User: A leucine on the target lies where a helix, a loop and a strand of the binder all meet. The target is a type I restriction enzyme R protein N-terminal domain-containing protein from Bacillota, possibly just one domain of it, and the binder is a 68-residue minibinder.

Target sequence: MSEQTIQDNLYSIPVTILDKYTCLSLGATTINDLIKTGKLKSVKASKNLSKKPDVLIINKNKEVVVFLEFKTPEELNTQAKIDKAIKQEISVAQEIGAKIYVVTDGDKYIWLNPTTGNLITDENGTPIIRKIDPKAEPKKLAEFIDLVSLSVSSENDTILRLEDIDPTDLAKKLPAF

Starting binder: MLSLAERVKRFLRDLKKKFPDKRALVYLNSRTGRVFVFTDDFETSYNADDKELFRALYRLFRAERRNR

Predicted starting complex, target first:
């Protein structure tokens, strides 16, 4: 089953999710063209503006929340191939400001924070694997995307280099209690 | 009983001992209450058993991130 056939079966037309998110099924339109036609909010200049994303889920401000890329089952059938597939497009996810990067063959779903490169986990530390089907249970999908987006933002807002932290100096900055 | 500032210092010192000679990134996830350390390869996470300590670390890291 080709990547395009998998994409067409799941994401054949734009789908609005609770008037909150729009799922764009693409593949022939560049990021630059999406910006020029007003479908996507402007992003910083980058070398990936000519890339053609498979699926974007955008918010009402036309910011990318989910950047999703399809692979064939053969491209995701070993951990080494999964690692390779993740690396192929993570820089695109970073440059368009996506909160969430998903790699999928239509059955397996791999959810990543593109800023850290790490798998996104639930409260128990287990990687999330939720399928994205905008036509099934759109309320639950929107709520899940909200939770994951907030989670990823909290990580991105707190990233520090461990070597740069002086514990005494940092602790002195606490407000009085 | 240790003050909040002392608990912050202790936690961060213990964390730095675990990664003494490696460049590592540290970040916090407010939904899970977990503290993550990332090196060249993906590594480990820690629960902050103390919600007050986690909130203090979160505020300190967020403020420090904005200032750098």
């Amino acid at each position: 089953m080709s990547e395009q056939t998998i994409q067409d079966n799941l994401y054949s037309i734009p789908v609005t999710i609770l008037d909150k998110y729009t799922c764009l099924s693409l593949g022939a339109t560049t990021i630059n063209d999406l910006i020029k036609t007003g479908k996507l909010k402007s992003v910083k200049a980058s070398k990936n503006l000519s890339k053609k994303p498979d699926v974007l889920i955008i918010n009402k401000n036309k910011e990318v929340v989910v950047f999703l890329e399809f692979k064939t089952p053969e491209e995701l059938n070993t951990q080494a191939k999964i690692d390779k597939a993740i690396k192929q497009e993570i820089s695109v996810a970073q440059e368009i400001g996506a909160k969430i990067y998903v790699v999928t063959d239509g059955d397996k779903y791999i959810w990543l924070n593109p800023t850290t490169g790490n798998l996104i986990t639930d409260e128990n530390g287990t990687p999330i694997i939720r399928k994205i089907d905008p036509k099934a249970e759109p309320k639950k999908l929107a709520e899940f995307i909200d939770l994951v987006s907030l989670s990823v933002s909290s990580e991105n807002d707190t990233i520090l280099r461990l070597e740069d932290i002086d514990p005494t100096d940092l602790a002195k900055k606490l407000p009085a209690f | 009983m240790l003050s909040l500032a002392e608990r912050v210092k202790r936690f961060l010192r213990d964390l730095k001992k675990k990664f003494p000679d490696k460049r590592a990134l540290v970040y916090l996830n407010s939904r899970t209450g977990r503290v993550f350390v990332f090196t060249d390869d993906f590594e480990t996470s820690y629960n902050a058993d103390d919600k007050e300590l986690f909130r203090a670390l979160y505020r300190l890291f967020r403020a420090e991130r904005r200032n750098r």

What surrounds that leucine?

Advisor: It is the target's Leu162. The binder's first strand pairs with the target backbone from Glu155 to Leu162, while its helices cover the neighbouring surface out to Leu174. All structures and binding effects here are computed, and none is measured.

User: Would Arg31Val be a step backward for this binder?

Advisor: No, it is a predicted step forward. In the loop after the first strand, Arg31 hydrogen-bonds to the backbone of target Thr121 and rests against Leu147 and Ser151. Valine gives up that bond but adds target Leu150, and binder Asn29 settles against Ser151, although binder Ser30 loses a hydrogen bond to Ser154. A compact nonpolar group probably suits this leucine-lined patch better than a long charged one. This variant becomes the current lead.

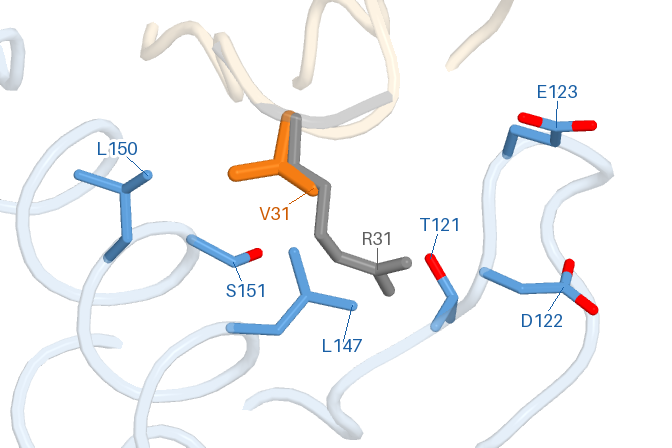
Arg31Val near target Thr121, Leu147, Leu150 and Ser151, with the old side chain gray, the new one orange and target residues blue. Dashes in these pictures mark polar contacts in a single prediction; the text goes by what most predictions agree on, which may be fewer bonds.

User: Does binding survive Leu4Phe intact?

Advisor: No, it is predicted to weaken sharply, and no reliable complex emerges. Leu4, early in the first helix, lies against target Leu174. Phenylalanine is also hydrophobic, so its larger, rigid ring may be the difficulty. Leu4 stays.

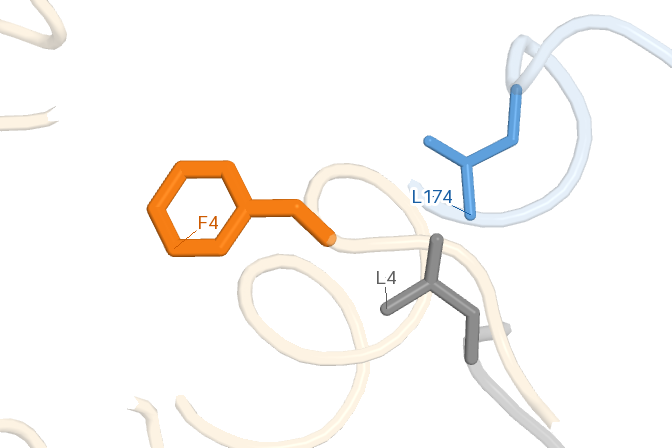
Leu4Phe overlaid on the earlier pose, beside target Leu174.

User: Would the binder bind better or worse after Leu28Thr with Ala56Trp?

Advisor: Much worse, the model suggests, and it cannot place the binder with confidence. Leu28, in the first strand, makes backbone hydrogen bonds to target Glu155 and Thr158 and leans on Thr158. Ala56, in the second helix, only grazes target Leu174. Threonine could leave a gap or tryptophan could crowd the helix, but their effects cannot be separated. Neither is kept.

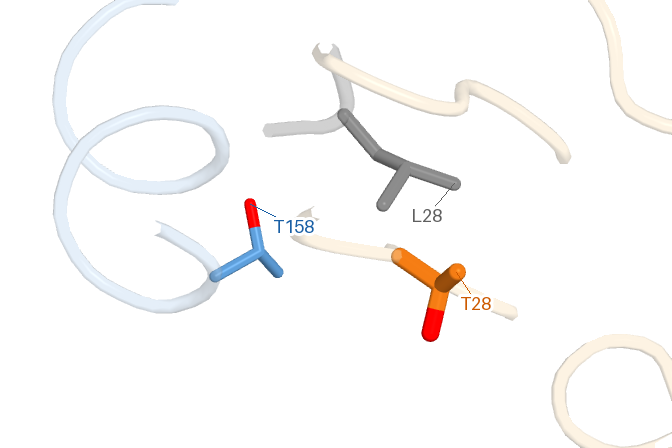
Leu28Thr overlaid on the earlier pose, beside target Thr158.

User: Is Tyr27Lys a setback?

Advisor: Yes, a large predicted one, leaving no trustworthy pose. Tyr27, also in the first strand, lies across target Thr116, Glu155 and Ile159 and hydrogen-bonds to Asn118. Lysine might seem a good partner for the glutamate, but it probably cannot replace a broad ring with a hydroxyl at its tip. The tyrosine remains.

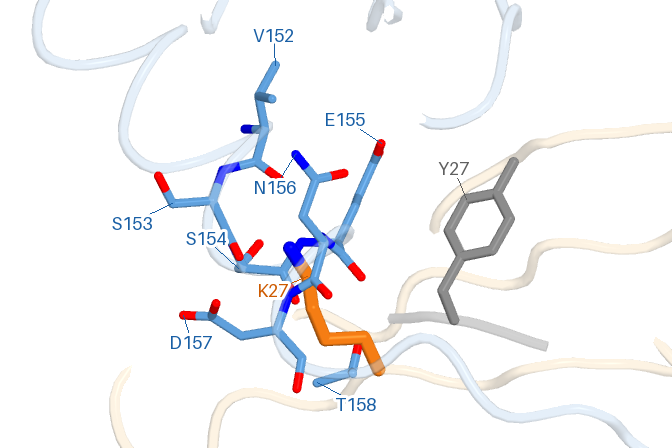
Tyr27Lys overlaid on the earlier pose, by the target stretch from Val152 to Thr158.

User: Does binding hold up under Phe42Tyr plus Arg65Lys?

Advisor: No, expected binding falls steeply, and the docking becomes uncertain. Phe42, in the third strand, has no consistent target contact. Arg65, in the second helix, lies along target Asp157 and Ile159 and hydrogen-bonds to the Ile159 backbone. Lysine keeps the charge but lacks arginine's flat, hydrogen-bonding head. That may matter, or the added hydroxyl may disturb the binder's fold. Both are dropped.

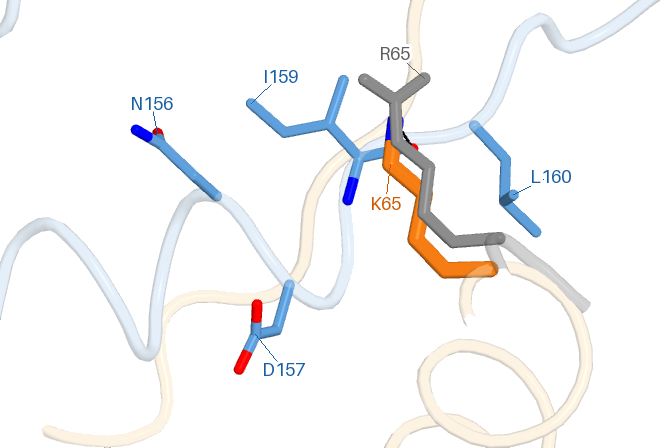
Arg65Lys near target Asp157, Ile159 and Leu160.

User: Better or worse with Glu64Tyr?

Advisor: Far worse in the prediction, with no dependable binding mode. From the second helix, Glu64 rests on target Leu160 and Leu170 while forming a salt bridge with Lys173. Tyrosine removes the negative charge and adds bulk, and either could spoil that fit. The current lead is unchanged.

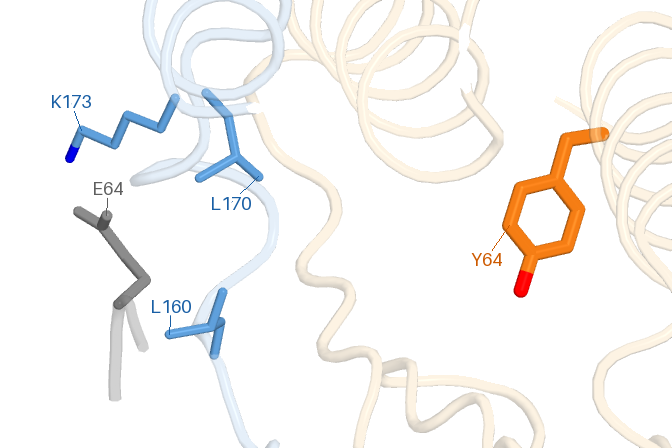
Glu64Tyr overlaid on the earlier pose, among target Leu160, Leu170 and Lys173.

User: Would Lys9Tyr set the binder back?

Advisor: Yes, modelled binding worsens greatly. Lys9, in the first helix, stretches over target Pro167, Thr168 and Ala171. Tyrosine keeps Pro167 and Thr168 but misses Ala171, and binder Arg13 slips off Pro167. A flexible chain may follow this helical surface better than a ring, though these modest losses hardly explain so large a drop. Lys9 is retained.

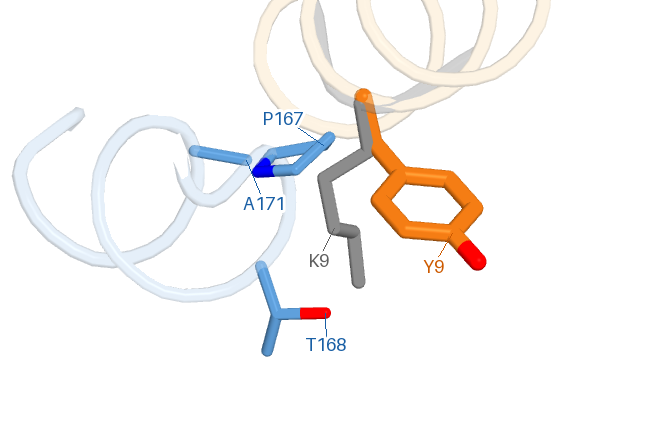
Lys9Tyr near target Pro167, Thr168 and Ala171, with the old binder overlaid on the new pose.

User: Does binding come through Arg68Trp unharmed?

Advisor: No, it is computed to be much weaker. Arg68, the binder's last residue, forms a salt bridge with target Asp164, whereas tryptophan merely brushes Leu160. Binder Arg59 gains target Phe177, and binder Arg62 gains a salt bridge to Asp157. However, binder Lys9, Asn29 and Val31 lose their hold on target Ala171, Ser151 and Leu147, respectively. The bulky ring may shift the whole interface, and it is not carried forward.

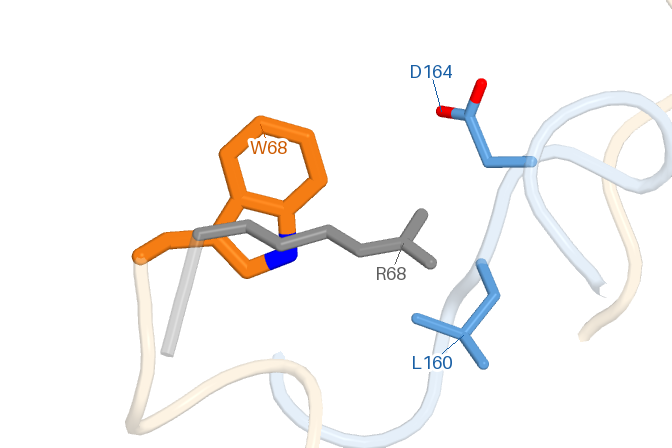
Arg68Trp near target Leu160 and Asp164, with the old binder overlaid on the new pose.

User: Which way does binding go with Leu4Val and Lys16Trp together?

Advisor: Far down, by prediction, and no convincing pose is found. Valine shortens the side chain reaching target Leu174. At the other end of the first helix, Lys16 lies against target Leu162 and Pro167 and hydrogen-bonds to the backbone of Leu162 and Ile165. Tryptophan is unlikely to reproduce those bonds, but either mutation could be responsible. Both are set aside.

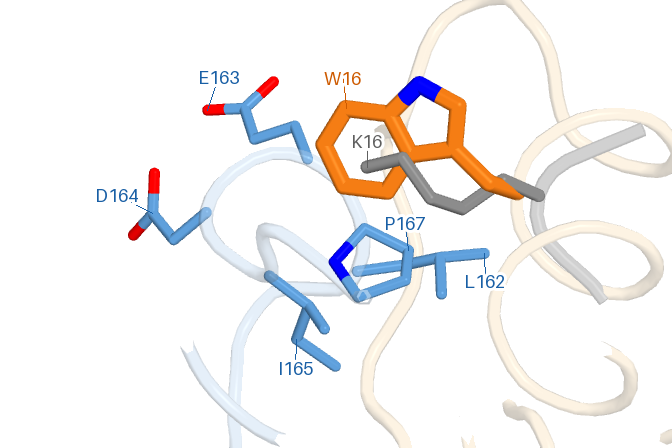
Lys16Trp overlaid on the earlier pose, by target Leu162, Ile165 and Pro167.

User: Would Leu12His with Phe61Ile cost the binder anything?

Advisor: Yes, a great deal of predicted binding, along with any confident placement. Leu12, in the first helix, meets target Ile165, Pro167 and Leu170. Phe61, in the second, meets target Thr158, Leu160, Ile165 and Leu170. Histidine brings polarity to this shared greasy patch and isoleucine covers less of it, so both are plausible causes. Neither is adopted.

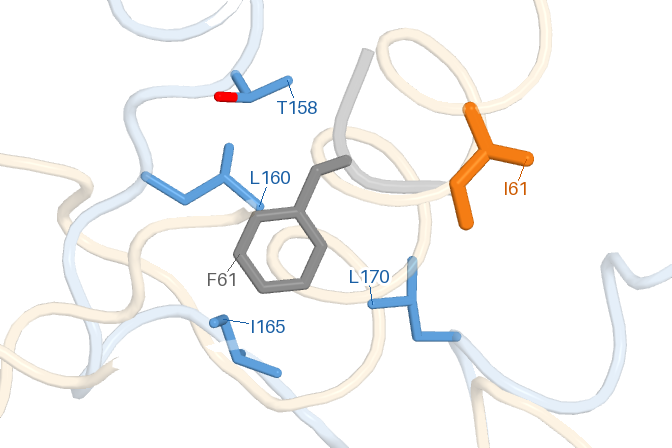
Phe61Ile overlaid on the earlier pose, among target Thr158, Leu160, Ile165 and Leu170.

User: Is binding preserved after Val31Ala?

Advisor: No, it is expected to weaken substantially. Valine touches target Leu147, Leu150 and Ser151, while alanine makes no lasting contact. Nearby, binder Thr32 and Arg34 let go of target Asp122 and Gly125, and a new contact from binder Arg59 to Phe177 does not compensate. Taken with the arginine result, this suggests the spot needs a nonpolar side chain large enough to reach the leucines. Val31 stays.

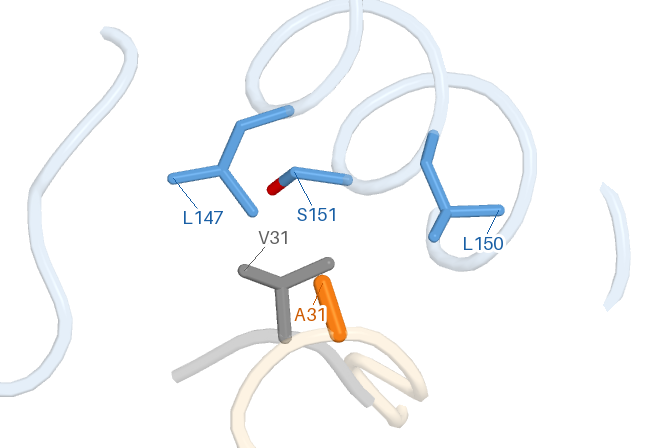
Val31Ala facing target Leu147, Leu150 and Ser151.

User: Would Phe36Thr make binding stronger or weaker?

Advisor: Much weaker, according to the model. Phe36, in the second strand, only skims target Thr121 and Glu155, and threonine loses even that. Binder Tyr27 also loses its hydrogen bond to target Asn118, Leu28 its backbone pairing with Glu155, and Asn29 its contact with Ser151. Binder Phe38, Arg62 and Arg68 pick up contacts elsewhere, to little avail. The ring probably supports the first strand from within the binder, and it is kept.

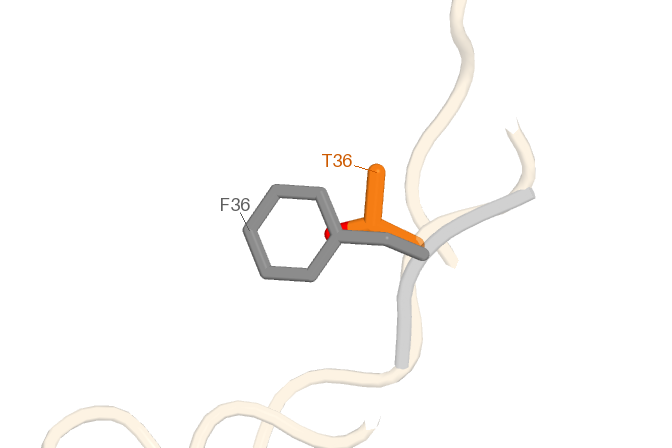
Phe36Thr, with the old binder overlaid on the new pose and no target residue close enough to draw.

User: Are Glu43Val and Arg68Leu together a step backward?

Advisor: No, predicted binding improves. Glu43, in the third strand, has no steady partner, whereas valine rests against target Asn118. Leu68 gives up the salt bridge to target Asp164 and lightly touches Ile159 and Leu160. The new valine contact may help, but neither mutation is tested alone, so neither earns the credit. Since the bridge is dispensable here, its loss may not be the whole story behind Arg68Trp. With both mutations added to Val31, this variant becomes the current lead.

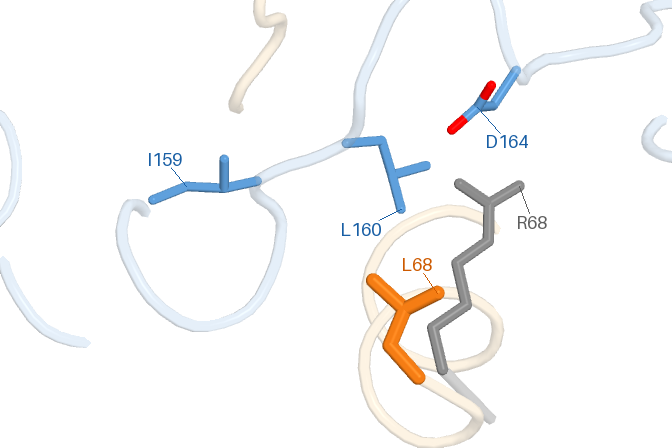
Arg68Leu near target Ile159, Leu160 and Asp164.

User: Does binding withstand Arg34Tyr with Leu60Phe?

Advisor: No, it drops heavily in the prediction, and the pose is unresolved. Arg34, in the second strand, hydrogen-bonds to the backbone of target Glu123 and lies against Glu123 and Gly125. Leu60, in the second helix, nestles among target Leu170, Lys173 and Leu174. Either ring might fit poorly, and the pair does not reveal which. Both are discarded.

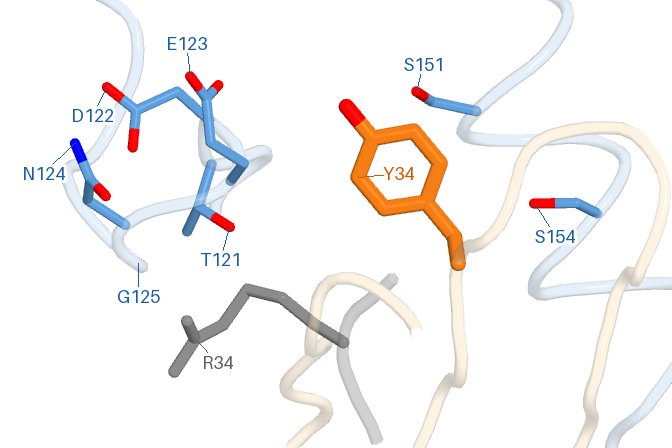
Arg34Tyr overlaid on the earlier pose, beside the target loop from Thr121 to Gly125.

User: Would the binder fare better or worse with Leu60Met?

Advisor: Far worse, as modelled, again without a credible pose. Methionine is hydrophobic and similar in size, but unbranched and more flexible. Leucine's shape may be what fits against target Leu170, Lys173 and Leu174, although the contacts alone do not explain such severity. Leu60 remains.

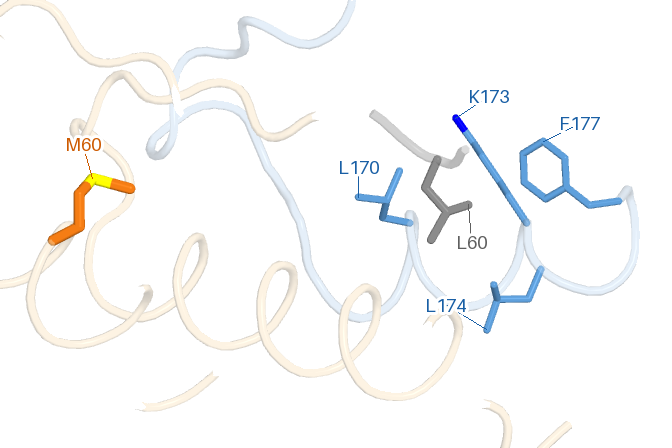
Leu60Met overlaid on the earlier pose, near target Leu170, Lys173, Leu174 and Phe177.

User: Which design comes out best overall?

Advisor: The one carrying Arg31Val, Glu43Val and Arg68Leu. It is predicted to bind far better than the start, with a confidently modelled interface.

Its sequence: MLSLAERVKRFLRDLKKKFPDKRALVYLNSVTGRVFVFTDDFVTSYNADDKELFRALYRLFRAERRNL

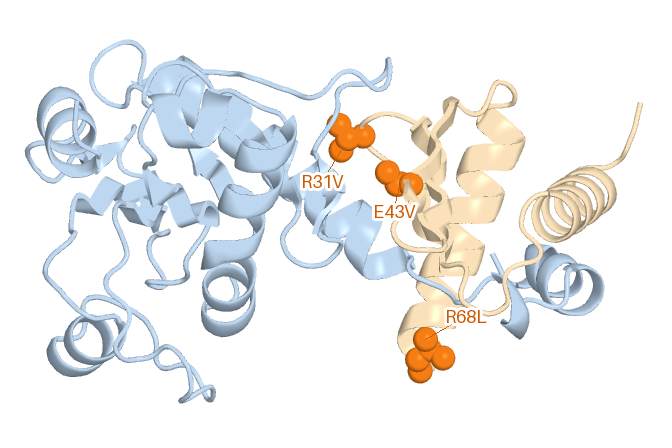
The whole final complex, with the target pale blue, the binder pale orange and side chains that differ from the start as orange spheres.

User: What does this target want from a binder?

Advisor: The predictions favor a strand paired with the target backbone from Glu155 to Leu162, presenting tyrosine at binder position 27 and apparently braced by Phe36. They favor valine at 31 for the target's Leu147 and Leu150 patch. On the binder's helices, they favor leucine at 4 and 60 against target Leu174, lysine at 9 along Thr168 and Ala171, and glutamate at 64 opposite Lys173.

Binder Leu12, Leu28 and Phe61 supply nonpolar packing, and Lys16, Arg34 and Arg65 hydrogen-bond to the target backbone, but these are changed only in pairs, so their individual importance is less certain. Val43 and Leu68 are likewise favored only as a pair.

The predictions argue against new aromatic rings at binder positions 4, 9, 64 and 68, against shrinking Val31 or Phe36, and against assuming that a similar side chain, such as methionine for Leu60, will fit as well.